The nanobody studied here covers a mostly helical surface of a bacterial DNA-binding HTH domain-containing protein. That surface includes neighboring loops and mixes hydrophobic side chains with charged ones, many of them lysines.

Target sequence: MSKKKNIGRNHYQSISKKLFSENKINKEFEARLNLLTLEELISLKLENSAKLVNGKLFGFPIWKTSNLIFKDSLIKFALSATKSHKEAANLLGLTLQELKIFIRKYKVNEQLE

Starting nanobody: QVQLQESGGGLVQAGGSLRLSCAASGRTSSIKAMGWFRQAPGKEREFVAAILSIADYTYDADSVKGRFAISRDNAKNTVYLQMNSLKPEDTAVYYCAAATEYIFIVAGRFYPYWGQGTQVTVSS

Here is the predicted structure of the unmutated complex.
Amino acid sequence: MSKKKNIGRNHYQSISKKLFSENKINKEFEARLNLLTLEELISLKLENSAKLVNGKLFGFPIWKTSNLIFKDSLIKFALSATKSHKEAANLLGLTLQELKIFIRKYKVNEQLE
Amino acid sequence: QVQLQESGGGLVQAGGSLRLSCAASGRTSSIKAMGWFRQAPGKEREFVAAILSIADYTYDADSVKGRFAISRDNAKNTVYLQMNSLKPEDTAVYYCAAATEYIFIVAGRFYPYWGQGTQVTVSS
């Protein structure tokens, strides 16, 4: 029995495929990435980004916006890694209804990117 | 490359309202935030408001909080700045900017793309 269609709702592109196509990463980068813990990667990226503002670190709503960024990334990961919203919710430890609310709240399908 | 075009500036009396628009074109898929900055004569450019692509989260500078509101129209890649209860100290050139990062959204250095600016003049 052939599977008709299951991909329409979880069309989200794998982040690695996207970044490869944009020439932002390669195999060597991914190997080095595996040497870092998640918190090390986050801390390193924050530190490098802070260098770009050259001492103007205050007045940013980092505490709130970091939560938004991380949850958005989690939702996108779950959608790219699964075939249905139900599976994505299970992966995230959410109910299906909760996931649908978060997809709408974060505007995952409507972002400017 | 991203191109930004502001519109909607002009002369308005104190207490009045004005709505600025900023249309983005080009490689807009890289944009993570859009914001408004302003520069009055003899002053440094300052942050006014920004909207993130995530959740349409908005953040306003204290000087305009409650009076200005940033919003966007996803279908048109357009961001708006609704300015109400305008004061003479709001007189400035207003610039639209677009950033490829979410962190430090009040810092102009994170915005690689800028519009040409539109003059807003508030008379007393």
């Amino acid at each position: 029995m052939s599977k008709k269609k299951n991909i329409g709702r979880n069309h989200y592109q794998s982040i690695s495929k996207k970044l490869f196509s944009e020439n932002k990463i390669n195999k060597e980068f991914e190997a080095r990435l595996n040497l870092l813990t998640l918190e090390e990667l986050i801390s390193l990226k924050l530190e490098n980004s802070a260098k770009l503002v050259n001492g103007k670190l205050f007045g940013f709503p980092i505490w709130k916006t970091s939560n938004l960024i991380f949850k958005d990334s989690l939702i996108k990961f779950a959608l790219s890694a699964t075939k249905s919203h139900k599976e994505a919710a299970n992966l995230l430890g959410l109910t299906l209804q909760e996931l649908k609310i978060f997809i709408r709240k974060y505007k995952v399908n409507e972002q400017l990117e | 490359q991203v191109q930004l075009q502001e519109s909607g500036g002009g002369l308005v009396q104190a207490g009045g309202s004005l709505r600025l628009s900023c249309a983005a074109s080009g490689r807009t898929s890289s944009i993570k935030a859009m914001g408004w900055f302003r520069q009055a004569p003899g002053k440094e450019r300052e942050f006014v408001a920004a909207i993130l692509s995530i959740a349409d989260y908005t953040y306003d500078a204290d000087s305009v909080k409650g009076r200005f509101a940033i919003s966007r129209d996803n279908a048109k890649n357009t961001v708006y700045l609704q300015m109400n209860s305008l004061k003479p100290e709001d007189t400035a050139v207003y610039y639209c900017a677009a950033a490829t990062e979410y962190i430090f959204i009040v810092a102009g250095r994170f915005y690689p793309y800028w519009g040409q600016g539109t003059q807003v003049t508030v008379s007393s």

Every structure and binding effect described here comes from calculation rather than experiment. Residues are numbered sequentially along each chain, not by an antibody scheme. Each round makes substitutions in the nanobody and compares the product with the incumbent, the best design so far.

Round 1. In the starting design, Asp56 of CDR2 forms a salt bridge with target Lys107. What does Asp56→Trp do?

Result: The substitution is predicted to be advantageous, and Trp56 joins the incumbent. It still packs against target Lys107, though the salt bridge is gone, as is a hydrogen bond from framework Asn74 to target Glu110. A broad ring lying against the lysine's hydrocarbon stem may be worth more than an exposed charge pair.

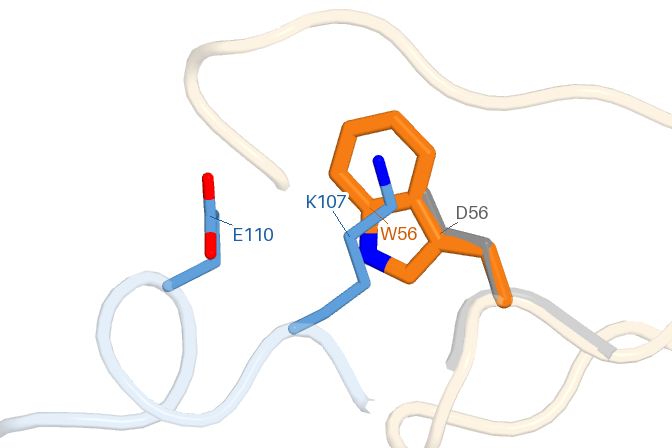
Asp56→Trp beside target Lys107 and Glu110, with the old side chain gray, the new one orange and target residues blue. Here and below, any dashes link polar atoms that lie close in one sampled model; only those that persist from model to model count as bonds in the text.

Round 2. How does Arg109→Val in CDR3 fare?

Result: It is predicted to be tolerated, with no clear gain, so the incumbent stays. Arginine's hydrogen bond to the backbone of target Leu52 gives way to valine packing on that residue, and binder Glu101 gains a salt bridge with target Lys45. The exchange appears to be about even.

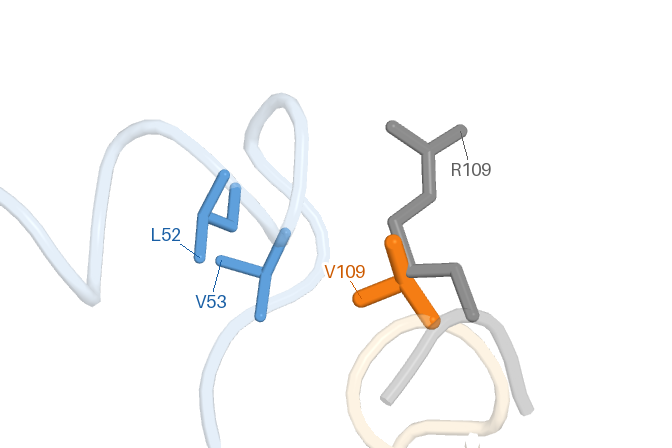
Arg109→Val with target Leu52 and Val53.

Round 3. What follows from Ile54→Val and Tyr57→Leu in CDR2, with Ala107→Gly in CDR3?

Result: The calculation strongly disfavors the set. Val54 keeps isoleucine's contacts with target Leu68, Ile69 and Asp72, and position 107 only grazes the target either way. But whereas Tyr57 lies across target Pro61, Lys64, Thr65 and Leu68, leucine merely brushes the last two. Losing the ring is the likeliest cost, although it is not tested alone.

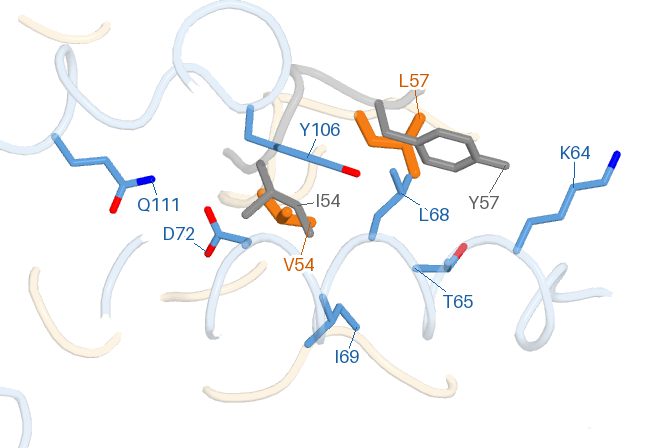
Ile54→Val and Tyr57→Leu near target Lys64, Thr65, Leu68, Ile69 and Asp72.

Round 4. CDR3 receives Glu101→Asp, Arg109→Glu and Phe110→Pro. How does the design compare?

Result: It outperforms the incumbent in silico, and all three substitutions carry forward. Asp101 forms a salt bridge with target Lys45, which glutamate hardly reaches. Glu109 trades arginine's backbone hydrogen bond for packing on target Leu52, Val53 and Lys56, plus a salt bridge to that lysine. Pro110 keeps phenylalanine's contact with target Val53 but loses target Leu52. Matching acids to lysines plausibly helps, though the credit belongs to the group.

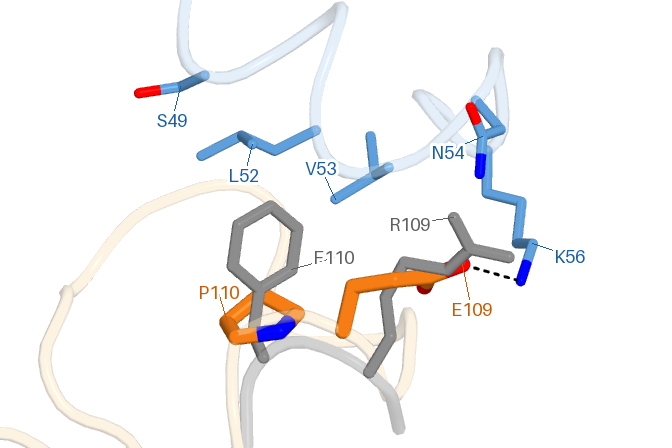
Arg109→Glu and Phe110→Pro beside target Leu52, Val53 and Lys56.

Round 5. What happens with Leu52→Ile in CDR2 and Ile103→Val and Glu109→Lys in CDR3?

Result: The combination is predicted to be highly damaging. Binder Ile52 loses leucine's contact with target Thr65, and Val103 rests on target Ser49 instead of Leu46 and Ile62. Lys109 retains only target Leu52, giving up the salt bridge with target Lys56. Lost hydrophobic packing and the reversed charge may both contribute.

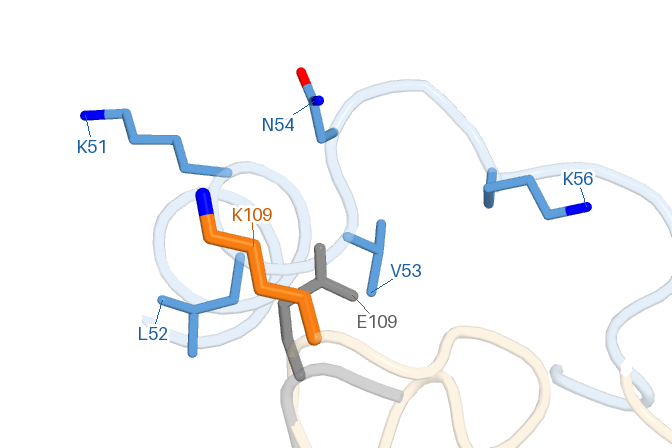
Glu109→Lys near target Leu52, Val53 and Lys56.

Round 6. How does CDR3 respond to Tyr102→Phe, Phe104→Trp and Pro110→Ala?

Result: The calculation finds little difference, and the incumbent is kept. Phe102 packs on target Ile69 just as tyrosine does, while Ala110 has a lighter touch on target Val53 than proline. Trp104 holds phenylalanine's contacts with target Ser49, Val53, Leu57 and Ile62, swaps Ala50 for Phe60, and adds a hydrogen bond to Ser49. This hydrophobic patch seems able to accommodate a larger ring.

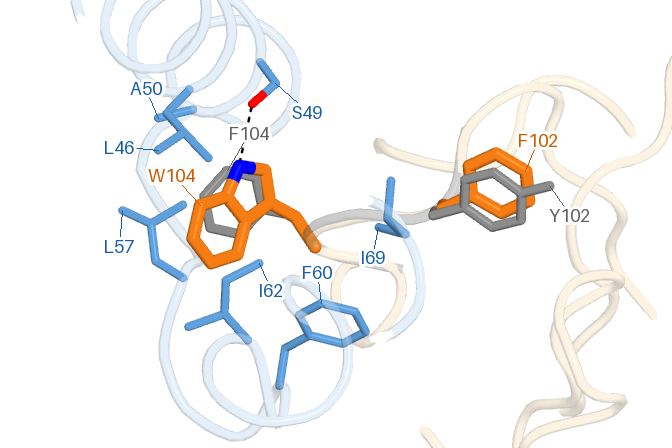
Phe104→Trp and Tyr102→Phe among target Ser49, Leu57, Phe60, Ile62 and Ile69.

Round 7. What is the effect of Trp56→Asp and Tyr57→Glu in CDR2, with Glu109→Arg in CDR3?

Result: This design underperforms in silico and is dropped. Asp56 and Glu57 form salt bridges with target Lys107 and Lys64, respectively. However, tryptophan's hydrogen bond to the backbone of target Glu110 disappears, along with tyrosine's packing on target Pro61 and Thr65, and Arg109 forfeits the bridge to target Lys56. New charge pairs apparently cannot repay these losses.

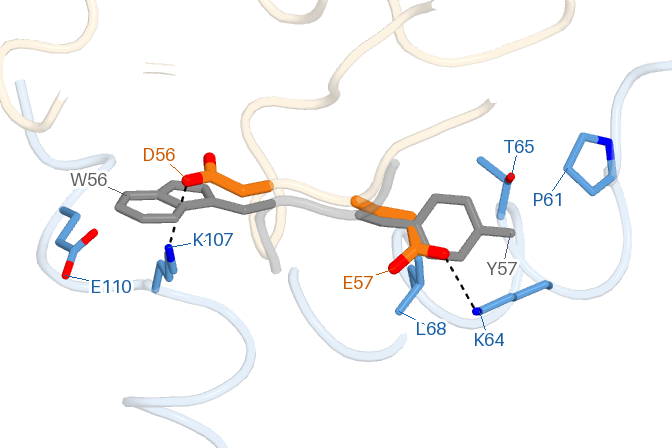
Tyr57→Glu and Trp56→Asp with target Pro61, Lys64, Thr65, Lys107 and Glu110.

Round 8. Consider Ile31→Val in CDR1, Trp56→Val in CDR2 and Pro110→Phe in CDR3. What is the outcome?

Result: The trio is heavily disfavored by the calculation. Val31 loses isoleucine's contact with target Leu112. Val56 only skims target Lys105 and Lys107, in place of tryptophan's packing and hydrogen bond, while Phe110 touches target Val53 as proline does. The two shortened side chains are the more probable causes.

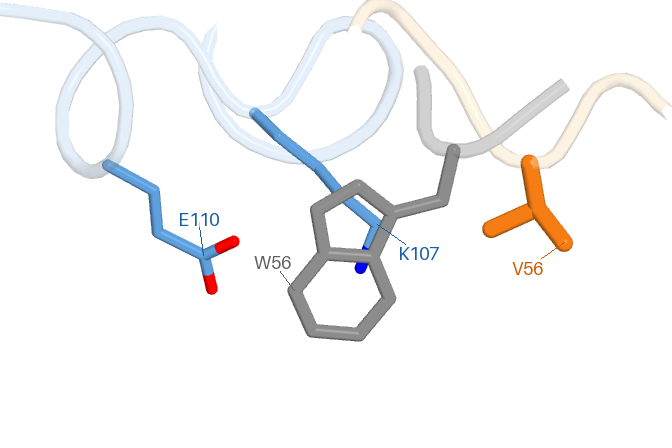
Trp56→Val near target Lys107 and Glu110.

Round 9. What comes of Ile31→Met in CDR1 with Phe104→Tyr and Ile105→Phe in CDR3?

Result: Together they are predicted to be damaging. Met31 and Phe105 make no lasting contact, whereas the isoleucines they replace pack on target Leu112 and Phe60, respectively. Tyr104 keeps target Ser49 and Val53 but leaves Ala50, Leu57 and Ile62. All three positions lose packing, so the blame cannot be apportioned.

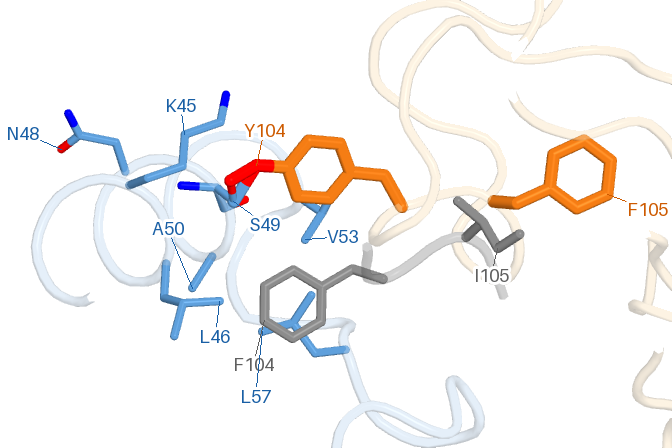
Phe104→Tyr and Ile105→Phe near target Ser49, Ala50, Val53 and Leu57.

Round 10. How do Trp56→Tyr and Tyr57→Ala in CDR2 fare alongside Ala107→Pro in CDR3?

Result: The calculation disfavors them. Tyr56 still packs on target Lys107 but lacks the hydrogen bond to the backbone of target Glu110. Ala57 reduces tyrosine's broad footprint to a faint touch on target Leu68, and Pro107 loses alanine's contacts with target Val53 and Lys56. Thinner coverage by both loops probably explains the decline.

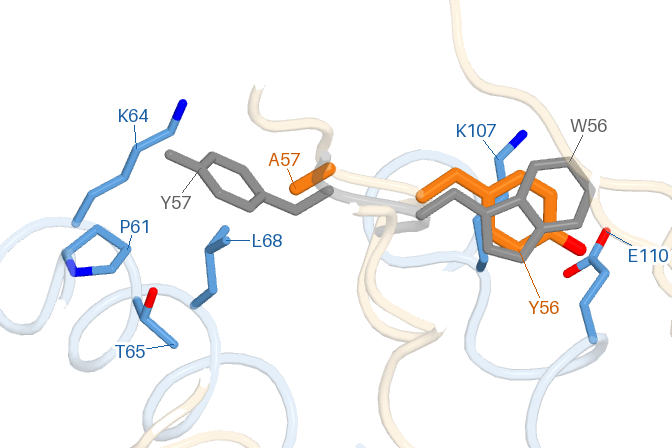
Tyr57→Ala and Trp56→Tyr with target Pro61, Lys64, Thr65, Leu68, Lys107 and Glu110.

Round 11. What does Phe104→Thr in CDR3 do on its own?

Result: The design underperforms by a wide margin in silico. Threonine reaches target Ser49 and Val53 but no longer Ala50, Leu57 or Ile62, and binder Glu109 loses packing on target Leu52 and Val53. This single substitution shows that position 104 matters greatly in the model, presumably because a large nonpolar ring fills the patch and steadies the loop.

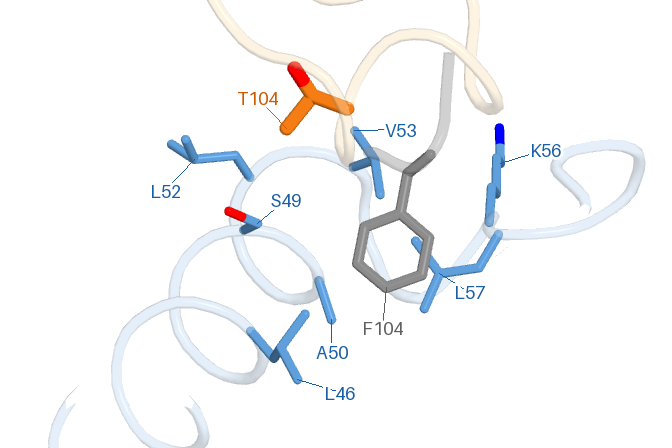
Phe104→Thr among target Ser49, Ala50, Val53 and Leu57.

Round 12. What follows from Leu52→Phe in CDR2 with Ala107→Asn and Gly108→Tyr in CDR3?

Result: The calculation favors this design, which becomes the incumbent with all three substitutions. Binder Phe52 keeps leucine's contact with target Thr65 and adds target Phe60. Asn107 preserves alanine's packing on target Val53 and Lys56 and gains a hydrogen bond to the lysine's backbone. Tyr108 brushes the same lysine, where glycine has no steady contact. Ring packing and the hydrogen bond are both plausible contributors, but neither is isolated.

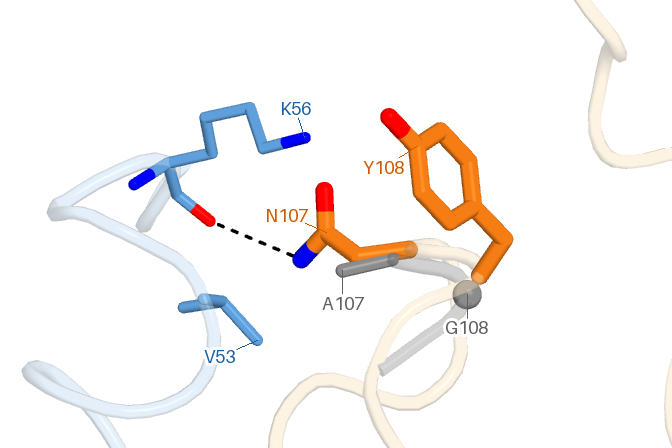
Ala107→Asn and Gly108→Tyr beside target Val53 and Lys56.

Round 13. CDR3 takes Ile103→Asn, Phe104→Val and Glu109→Ala. How does it do?

Result: The changes are predicted to be severely damaging. Asn103 hydrogen-bonds to target Ser49 and touches Phe58, but gives up isoleucine's contact with target Ile69. Val104 retains only target Val53 from the ring's contacts, and Ala109 loses both packing and salt bridge. Binder Asn107 also lets go of target Lys56, suggesting that the loop loosens more widely.

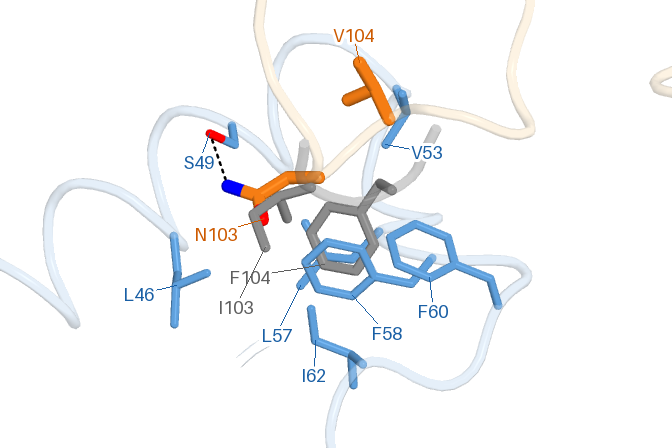
Phe104→Val and Ile103→Asn near target Ser49, Val53, Leu57, Phe58 and Phe60.

Round 14. What is the effect of Phe52→Tyr in CDR2 with Phe104→Gly and Ile105→Val in CDR3?

Result: In silico, the design underperforms badly. Tyr52 still packs on target Phe60 and Thr65, and Val105 still meets target Phe60. Gly104, with no side chain, barely reaches target Leu57 and Phe60. Given round 11, the emptied patch is the most likely cause.

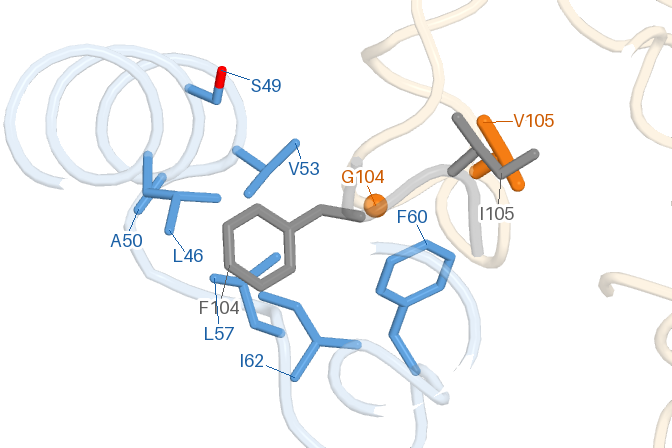
Phe104→Gly and Ile105→Val near target Val53, Leu57, Phe60 and Ile62.

Round 15. Phe104→Tyr adds one hydroxyl group to CDR3. What does it do alone?

Result: It is strongly disfavored by the calculation. Tyrosine packs on target Ser49, Leu52 and Val53, abandoning Ala50, Leu57, Phe60 and Ile62. Since the bulkier tryptophan is tolerated within the round 6 combination, size alone is an unlikely explanation. More probably, a polar tip cannot settle among these hydrophobic residues and displaces the ring.

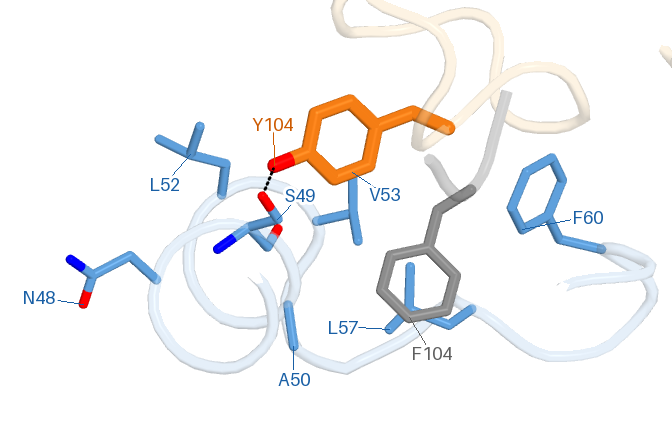
Phe104→Tyr with target Ser49, Ala50, Leu52, Val53, Leu57 and Phe60.

Round 16. What happens when Trp56→Asp in CDR2 accompanies Asn107→Ala and Glu109→Arg in CDR3?

Result: These returns to starting residues are predicted to be very damaging. Asp56 regains its salt bridge with target Lys107, but Ala107 packs only on target Val53, and Arg109 just grazes target Leu52 and Asn54. Both the hydrogen bond and the salt bridge to target Lys56 vanish, which probably compounds the loss of the tryptophan.

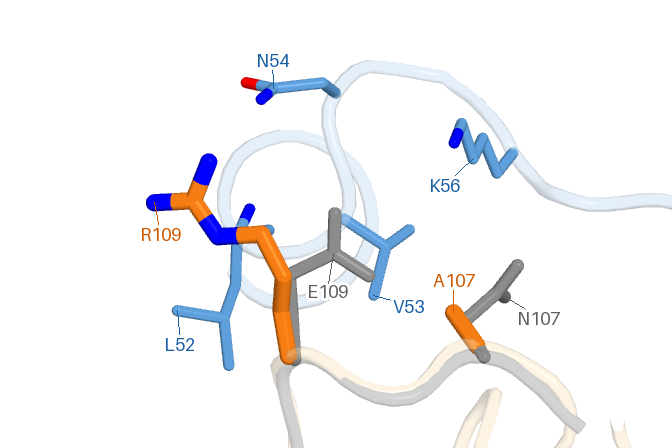
Glu109→Arg and Asn107→Ala near target Leu52, Val53, Asn54 and Lys56.

Round 17. How does the nanobody fare with Trp56→Gly and Tyr57→Asp in CDR2 and Phe104→Asn in CDR3?

Result: It greatly underperforms the incumbent in silico. Gly56 loses target Lys107, and Asp57 keeps only a trace of contact with target Lys64. Asn104 hydrogen-bonds to the backbone of target Ser49 but leaves most of the hydrophobic patch. The binder shifts position, and its Ala55 loses a backbone hydrogen bond with target Tyr106. Removing three rings seems to unseat both loops.

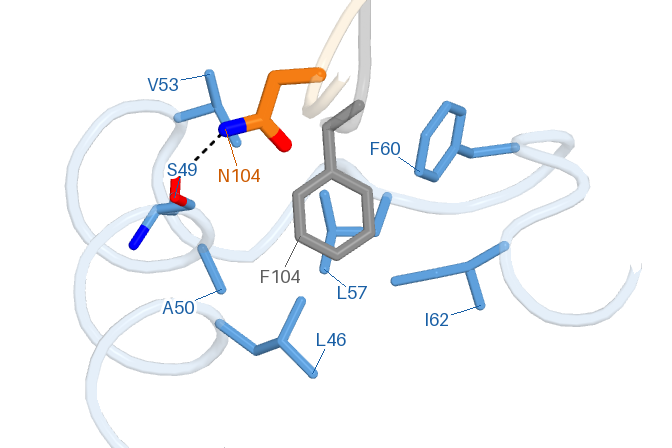
Phe104→Asn among target Ser49, Val53, Leu57, Phe60 and Ile62.

Round 18. What does Phe52→Lys in CDR2 do by itself?

Result: The calculation disfavors it sharply. Lysine touches target Phe60 and Thr65 just as phenylalanine does, and the only contact lost is between binder Ser29 and target Glu113, so the contacts do little to explain the drop. Burying a positive charge against a lysine-rich target may be the cost.

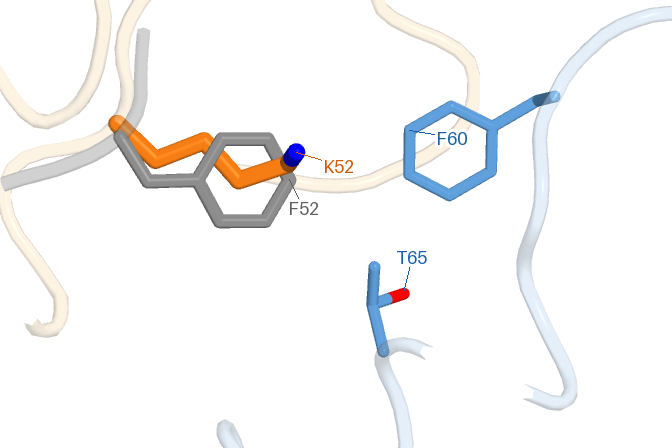
Phe52→Lys beside target Phe60 and Thr65.

Round 19. What comes of Ser29→Arg in CDR1 with Phe52→Leu and Ile54→Phe in CDR2?

Result: The set is predicted to be highly damaging. Arg29 trades serine's packing on target Glu113 for glancing contact there and at Leu112. Binder Leu52 keeps target Phe60 and Thr65, while Phe54 holds target Leu68, Ile69 and Asp72 but loses Tyr106. Binder Phe104 also slips off target Phe60. The fit may be disturbed in several places, with no one substitution clearly responsible.

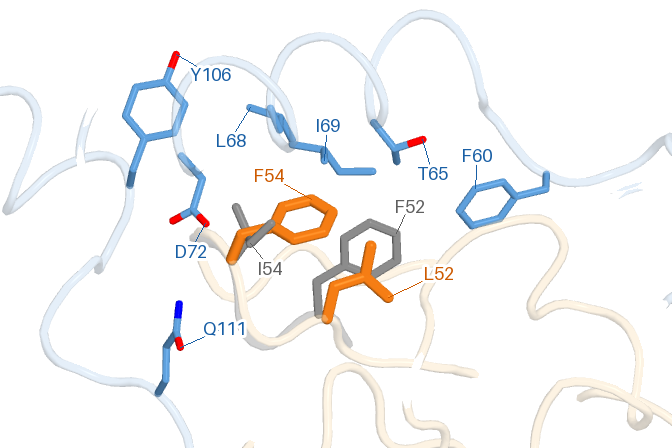
Ile54→Phe and Phe52→Leu near target Phe60, Thr65, Leu68, Ile69, Asp72 and Tyr106.

The best design overall is the one from round 12, which carries Leu52→Phe, Asp56→Trp, Glu101→Asp, Ala107→Asn, Gly108→Tyr, Arg109→Glu and Phe110→Pro. It far outperforms the starting nanobody in silico, and its interface is predicted with confidence.

Final nanobody: QVQLQESGGGLVQAGGSLRLSCAASGRTSSIKAMGWFRQAPGKEREFVAAIFSIAWYTYDADSVKGRFAISRDNAKNTVYLQMNSLKPEDTAVYYCAAATDYIFIVNYEPYPYWGQGTQVTVSS

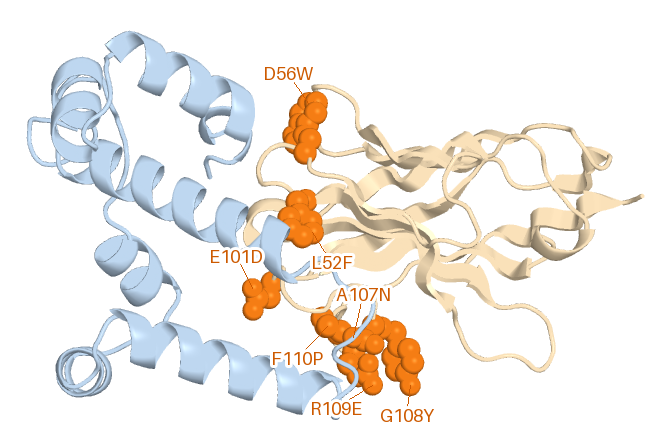
The whole final complex, with the target pale blue, the binder pale orange and side chains that differ from the start shown as orange spheres.

For this target, the predictions favor a binder built around a large nonpolar ring at position 104, covering target Ser49, Ala50, Val53, Leu57, Phe60 and Ile62. Phenylalanine suits it, and tryptophan appears acceptable. In CDR2, they favor Trp56 against target Lys107 and an uncharged, hydrophobic residue at 52, Phe in the best design, against target Phe60 and Thr65.

Other preferences rest on grouped substitutions and are less certain. They include binder Tyr57 across target Pro61, Lys64, Thr65 and Leu68, isoleucines at binder positions 54 and 103 near target Ile69, acids at 101 and 109 paired with target Lys45 and Lys56, and binder Asn107 bonded to the backbone of target Lys56.

The predictions argue against small or polar residues at binder position 104, tyrosine included, and against lysine at 52. More tentatively, they disfavor a positive charge in place of Glu109, and giving up the rings at 56 and 57, even in exchange for salt bridges.